# Design review: a minibinder against a DUF1579 domain-containing protein

Target, a DUF1579 domain-containing protein: MNGSCIGRAALTLLLAAGLSPATTASASAGMTNELAPLAWFVGTWQCAGQFSNGSPIHSREIFSAEMDGHWLRMQHADTPPNRYAADEWWGYDHATRQFVVTVFDNTGGVRHYVSSGWTGTTLSLRNTATSGYIDRFVFRRSSDAQYRVSYAHLDGRGAWQPGDELTCRRDAGSPA

Starting minibinder: MRQRFDLHNIRNVKELGPDGTILRDVPAEDIALDDADSVASVELRPVFGPDFAAFLVRTTDGRRFRVVAKPEALQEV

Computed backbone of the complex, before any changes:
């Protein structure tokens, strides 16, 4: 029944066959309107950076639209010798009108974050925990093909201690 | 050597059974890992990278835990 799409329709105007320029908007294709502000992330990214002690990190991050466009999935895998890996599900919560992110990782942990979305080129994810290990991620877009993500956690004095930082570049073969 | 953990640097804690199976998740603050008198031994396990390591911890009450934490969470006192 989405086969009744219309596609054959599909457009509002006649169509003909024309190849829809929709192919040029593929980065947001298949995502709900509420999740569309995150469509910029879709694709594969190569990331490099370092932990706070200077040790290097290289990783791959894959963002894809999933579950009929209700979720943006992010798969994170560090390149050896690091072994960290995570699977993240980014969505929108209509009841609270904010983005939600759940992170499952290969330490067996699960963490939950919320975000009010982009402020300019910055997007912040704050852990919903009120005790224990409290952390945050801050993403900053620096071009259409690059972002930086900074990680920090809250210390016992209530100050954010910087952790790792990655600069992530969109794979050359996967344009937005 | 006396050891304790900075709780703010612990990512997660799982209690282990006699055969090493994971029994449950445990809030780090519930088992006094920041008190050296509560920590009987700590063994470093294979790590996930330089940022987080797994530790096998025995507490003085005889329980065992897998503690995932920043390496610097473990402190000598």
């Amino acid at each position: 029944m989405n086969g009744s799409c219309i596609g054959r329709a599909a457009l509002t105007l006649l169509l003909a066959a024309g190849l829809s320029p929709a192919t040029t908007a593929s980065a947001s294709a298949g995502m709900t309107n509420e999740l569309a502000p995150l469509a910029w992330f879709v694709g594969t990214w190569q990331c490099a950076g370092q932990f706070s002690n200077g040790s290097p990190i290289h990783s791959r991050e894959i963002f894809s639209a999933e579950m009929d466009g209700h979720w943006l999935r992010m798969q994170h895998a560090d390149t050896p010798p690091n072994r960290y890996a995570a699977d993240e599900w980014w969505g929108y919560d209509h009841a609270t009108r904010q983005f939600v992110v759940t992170v499952f990782d290969n330490t067996g942990g699960v963490r939950h974050y919320v975000s009010s979305g982009w402020t300019g080129t910055t997007l912040s994810l704050r852990n919903t925990a009120t005790s224990g290990y409290i952390d945050r991620f801050v993403f900053r877009r620096s071009s259409d093909a690059q972002y930086r993500v900074s990680y920090a956690h809250l210390d016992g004095r209530g100050a954010w201690q910087p952790g790792d930082e990655l600069t992530c570049r969109r794979d050359a073969g996967s344009p937005a | 050597m006396r050891q304790r953990f900075d709780l703010h640097n612990i990512r997660n804690v799982k209690e282990l059974g006699p055969d090493g199976t994971i029994l449950r998740d445990v809030p780090a603050e519930d088992i006094a890992l920041d008190d050296a008198d509560s920590v009987a031994s700590v063994e470093l396990r294979p790590v996930f990278g330089p940022d987080f390591a797994a530790f096998l911890v025995r507490t003085t009450d005889g329980r065992r835990f897998r503690v995932v934490a920043k390496p610097e969470a473990l402190q000598e006192v």

None of these binders has been made or assayed, so all structures and binding outcomes are predictions.

## F48E/R66S

By prediction, F48E/R66S appears to compromise binding. In the starting design, binder F48 forms backbone hydrogen bonds with target R83 and Y84 and rests against N106 and T107. Binder R66 hydrogen-bonds to the backbone of target T107. The mutant cannot be placed reliably on the target, so its contacts are unknown, and either change could be responsible. The starting design remains the parent, the best design so far and the basis for the next mutant.

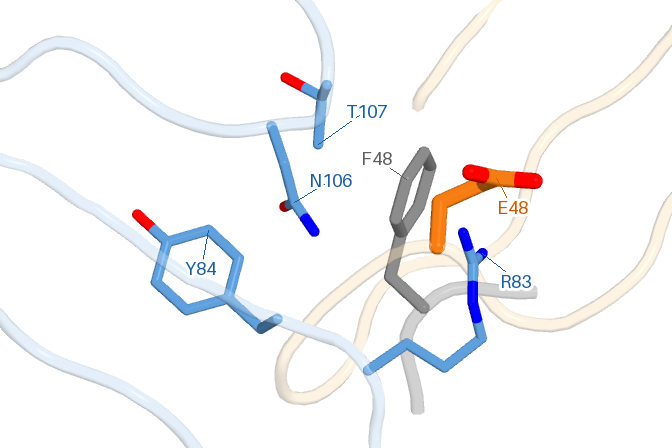
F48E overlaid on the parent's pose near target R83, Y84, N106 and T107, with the old side chain gray, the new one orange and target residues blue. Throughout, dashed lines are the polar contacts of just the one model drawn; the discussion ignores those that don't recur across predictions.

## N12H

The N12H mutant is classed as affinity-enhancing in the predictions. Binder N12, in strand 2, hydrogen-bonds to target T107. Histidine bonds to the backbone of T107 and also lies against T107 and G108, while binder R11 stops packing against target R111. The flat ring probably covers this stretch of small residues better while still offering a polar partner. N12H is carried forward.

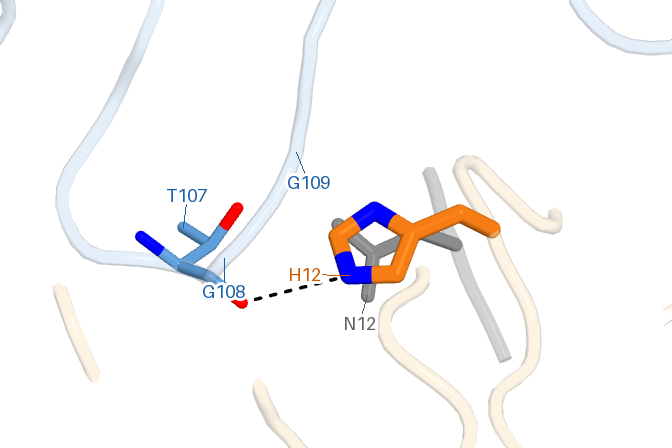
N12H beside target T107, G108 and G109.

## N9M

In the modelled complex, N9M binds far less favorably than the parent. Binder N9 sits in a loop and hydrogen-bonds to target H153, a bond that methionine's side chain is poorly equipped to replace. That loss is a plausible cause, although the mutant has no dependable pose to confirm it. The parent keeps N9.

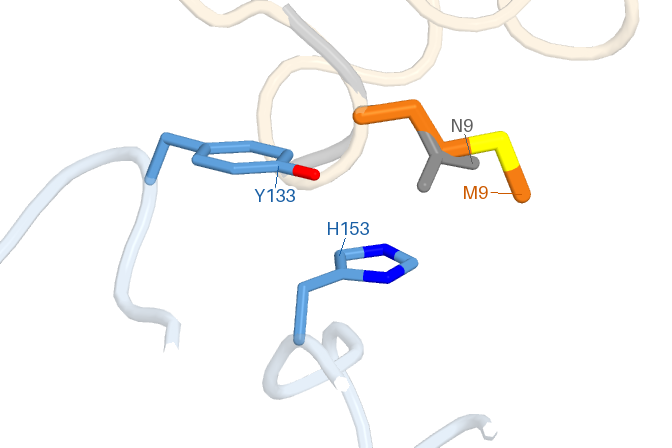
N9M overlaid on the parent's pose near target Y133 and H153.

## R11T/D51N

With R11T/D51N, predicted affinity rises sharply over the parent. Binder R11, in strand 2, forms a salt bridge with target D105 but also lies near the positive target R111. Threonine gives up the bridge and the charge while keeping contact with target Y133. Binder loop residue D51 has a similar conflict with the negative target D164. Asparagine hydrogen-bonds to D164 instead, stays against target F51 and reaches G163.

Binder F48 also gains packing against target R83 and Y84, and binder F52 against T107, while binder K14 loses its packing on G108. Relief of charge repulsion is a likely explanation, though the share of each change is unknown. Both enter the parent.

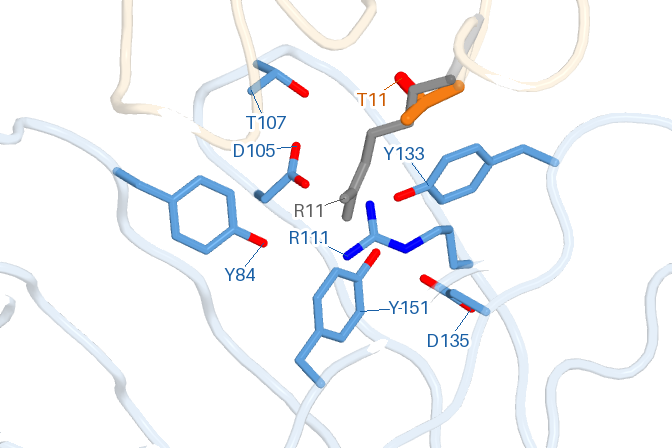
R11T among target residues including D105, R111 and Y133.

## F48L/P50A

Next to the parent, F48L/P50A is predicted to bind far worse. Leucine preserves the backbone pairing of binder strand 4 but loses the packing against target Y84. In the following loop, alanine touches target F51 as proline does, and binder F52 loses target Y151. A smaller side chain at 48 and a more flexible loop could each contribute. Neither change is kept.

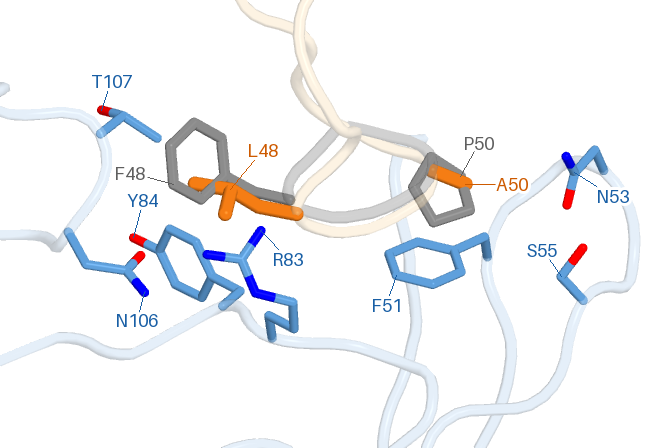
F48L/P50A with target F51, R83, Y84, N106 and T107.

## H8G/N51D

The calculations suggest that H8G/N51D severely compromises binding. Glycine removes the binder loop side chain that lies against target D155 and G156. Aspartate restores a negative charge where binder N51 hydrogen-bonds to target D164. No trustworthy pose emerges, so lost packing and renewed repulsion are inferences from the parent, which stays unchanged.

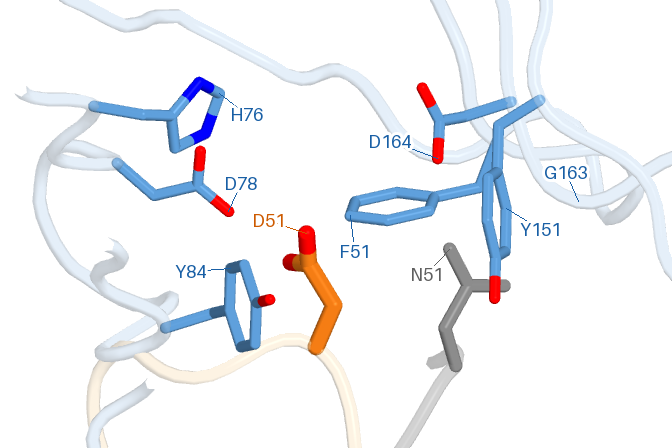
N51D overlaid on the parent's pose near target F51, G163 and D164.

## E29M

E29M is classed as affinity-neutral by prediction. Binder E29, in a loop, only grazes target S131, and methionine finds no lasting partner. Binder K70 also loses contact with target H153, at no evident cost. Position 29 seems peripheral, and the parent keeps its glutamate.

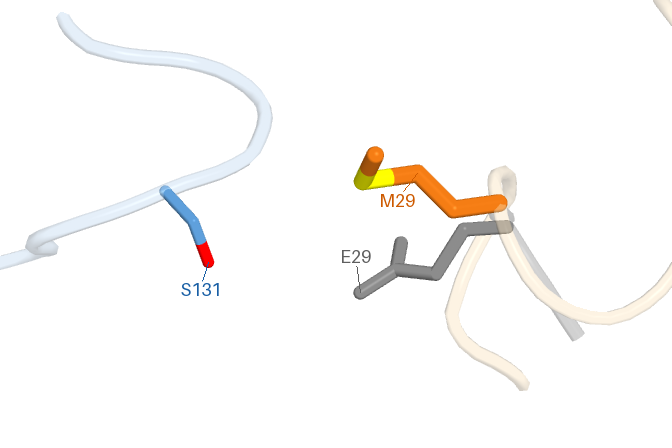
E29M near target S131.

## F48G/N51E

In the computed complex, F48G/N51E binds much less favorably than the parent. Glycine retains the backbone bonds to target R83 and Y84 but none of the ring's packing. Glutamate still touches target F51, but loses G163 and puts a like charge beside D164 in place of a hydrogen bond. Binder F52 loses target Y84 and T107, although binder V47 picks up T107. Lost packing and repulsion may both matter, and the mutant is dropped.

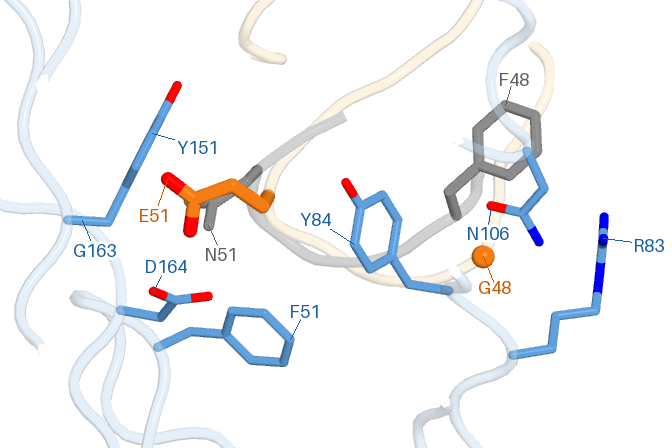
F48G/N51E with target F51, R83, Y84 and D164.

## F48Y/F52V

With F48Y/F52V, predicted affinity falls below the parent's. Tyrosine keeps the contacts of binder F48 and adds a hydrogen bond to the backbone of target N106. In binder strand 5, F52 lies against target Y84, T107 and Y151, whereas valine only skims the first two. Binder N51 also loses its contacts with target G163 and D164, while binder H8, K14 and P50 gain contacts elsewhere. The contacts point toward the smaller residue at 52, but the two changes are not separated. The parent stands.

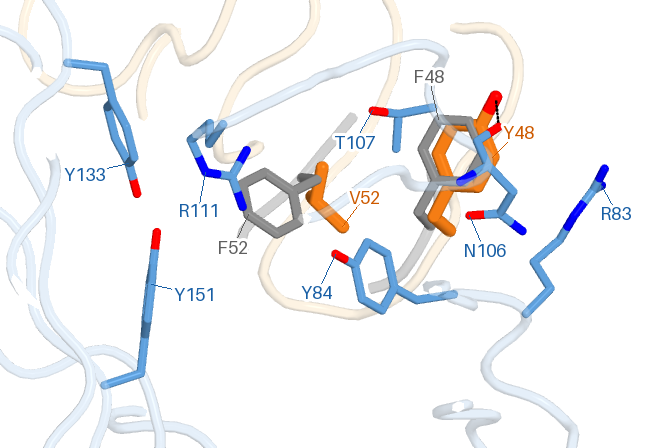
F48Y/F52V with target Y84, N106, T107 and Y151.

## I22P/N51D

Compared with the parent, I22P/N51D is expected to bind far worse. Binder loop position 22 has no stable target contact as either residue. Aspartate at 51 loses target G163 and trades the hydrogen bond to D164 for a like-charge approach, and binder F52 loses target T107 and Y151. Repulsion fits the other mutants with an acid at 51, although proline could also disturb the binder's fold. Neither change is retained.

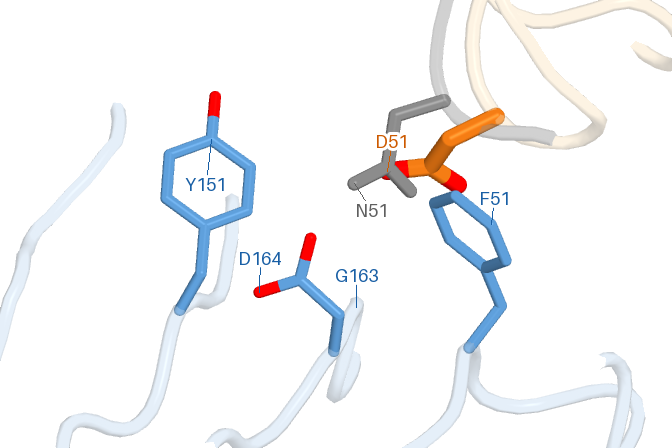
N51D with target F51, Y151, G163 and D164.

## T11W/F48T

As modelled, T11W/F48T appears to weaken binding greatly. Tryptophan keeps threonine's contact with target Y133, packs against R111, and hydrogen-bonds to D105 and, through the backbone, to R111. Threonine at 48 keeps the backbone pairing but no longer packs against target Y84 or T107. Binder H12 exchanges its packing on T107 for new hydrogen bonds, and binder N51 loses target G163 and D164. The bulk at 11, the missing ring at 48 or both may unsettle these neighbors. The parent is unchanged.

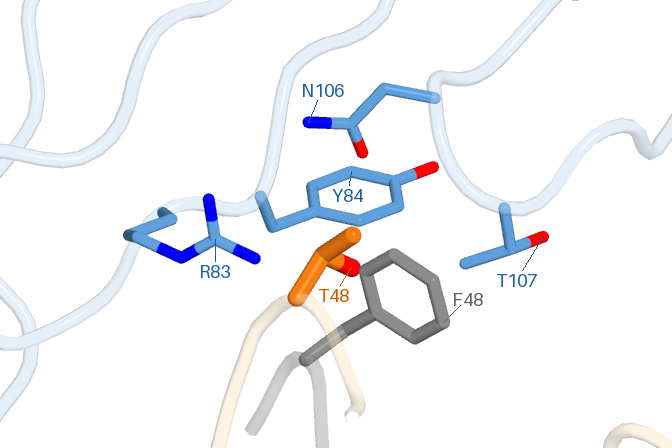
F48T with target R83, Y84, N106 and T107.

## T11W/F48D

The predictions class T11W/F48D as strongly affinity-reducing. Tryptophan again reaches target D105, R111 and Y133. Aspartate at 48 loses the backbone pairing and contacts only target R83. Binder H12 rearranges as before, binder N51 loses target G163, and binder F52 loses target Y151. A short, charged side chain seems a poor substitute for the ring, though tryptophan may share the blame. Both changes are discarded.

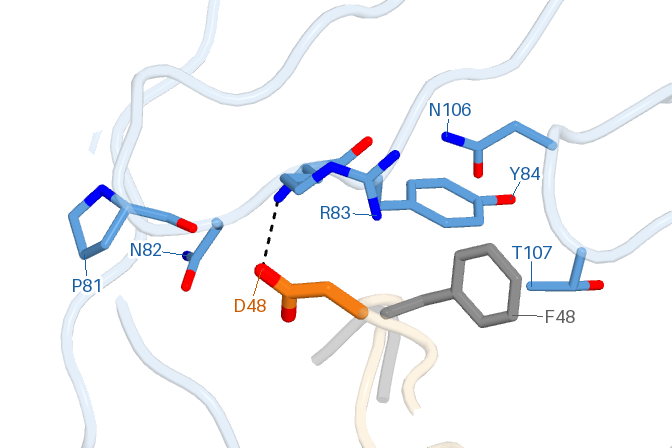
F48D with target N82, R83, Y84, N106 and T107.

## P46E/G49N

In the predicted complex, P46E/G49N binds more favorably than the parent. Both positions flank F48 in binder strand 4, where P46 only brushes target R83 and G49 scarcely reaches target N82. Glutamate forms a salt bridge with R83. Asparagine fits against target F51, N82 and Y84 and hydrogen-bonds to D78. Binder K70 loses its packing on target H153. Either change could help by engaging underused surface, and both are carried forward.

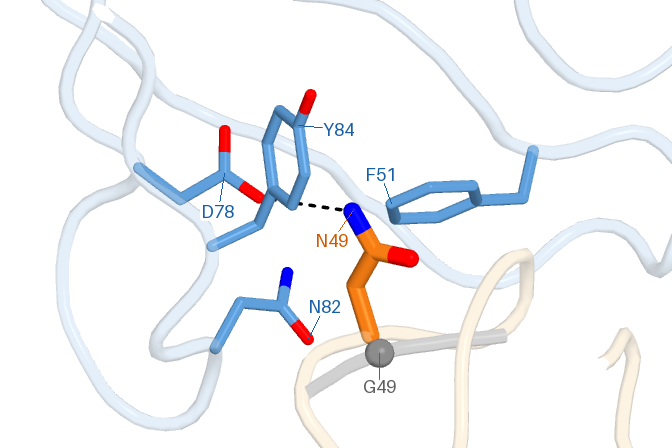
G49N with target F51, D78, N82 and Y84.

## N9H

With N9H, computed affinity roughly matches the parent's. Histidine keeps asparagine's hydrogen bond to target H153 and adds packing against it. Taken with N9M, this suggests that hydrogen bonding matters more here than added bulk. The parent retains N9.

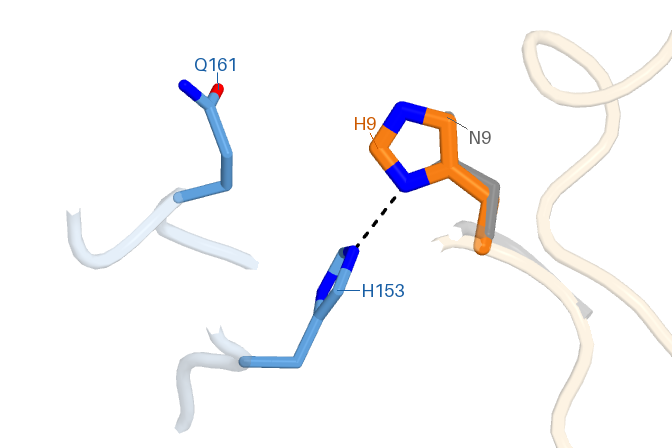
N9H near target H153 and Q161.

## E29L/P50L

Next to the parent, E29L/P50L is predicted to bind about equally well. Leucine at 29 only brushes target S131 and G132, much as glutamate brushes S131. Leucine at 50 takes over proline's contact with target F51, so proline does not seem essential there. Neither change is adopted.

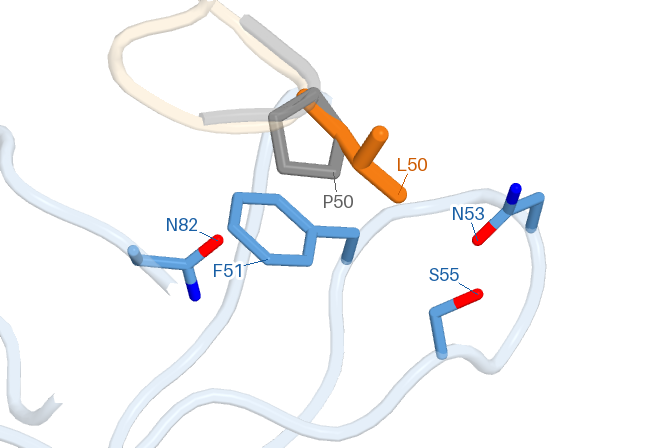
P50L with target F51, N53, S55 and N82.

## R11T/N12H/P46E/G49N/D51N

The best design overall carries these five changes. It is predicted to bind far better than the start, and its interface is modelled with confidence.

Final minibinder: MRQRFDLHNITHVKELGPDGTILRDVPAEDIALDDADSVASVELREVFNPNFAAFLVRTTDGRRFRVVAKPEALQEV

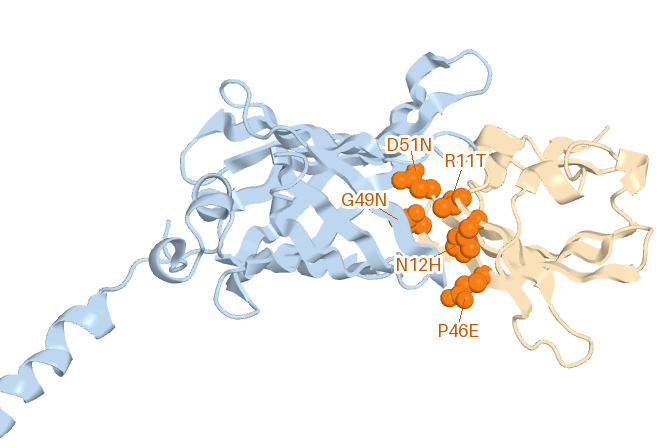
The final complex, with the target pale blue, the binder pale orange and side chains that differ from the start as orange spheres.

## What this target wants from a binder

The predictions favor a binder strand that pairs with the backbone of target R83 and Y84, with aromatic side chains at binder 48 and 52 covering target Y84, N106, T107 and Y151. Every mutant that replaces F48 fares worse, though each carries a second change. Beside that ring, binder E46 and N49 are favored together, meeting target R83 and D78 respectively.

Around this core, the predictions favor histidine at binder 12 against target T107 and G108, and asparagine or histidine at binder 9 to hydrogen-bond with target H153. They also favor a small neutral residue at binder 11 combined with asparagine at binder 51. Binder 29 is tolerant, and binder 50 appears to accept leucine as well as proline.

They argue against an acid at binder 51 beside target D164, methionine at 9, and smaller side chains at 48 or 52. Arginine and tryptophan at binder 11 also deserve caution: both reach more of the target than threonine, yet appear only in designs with weaker predicted binding.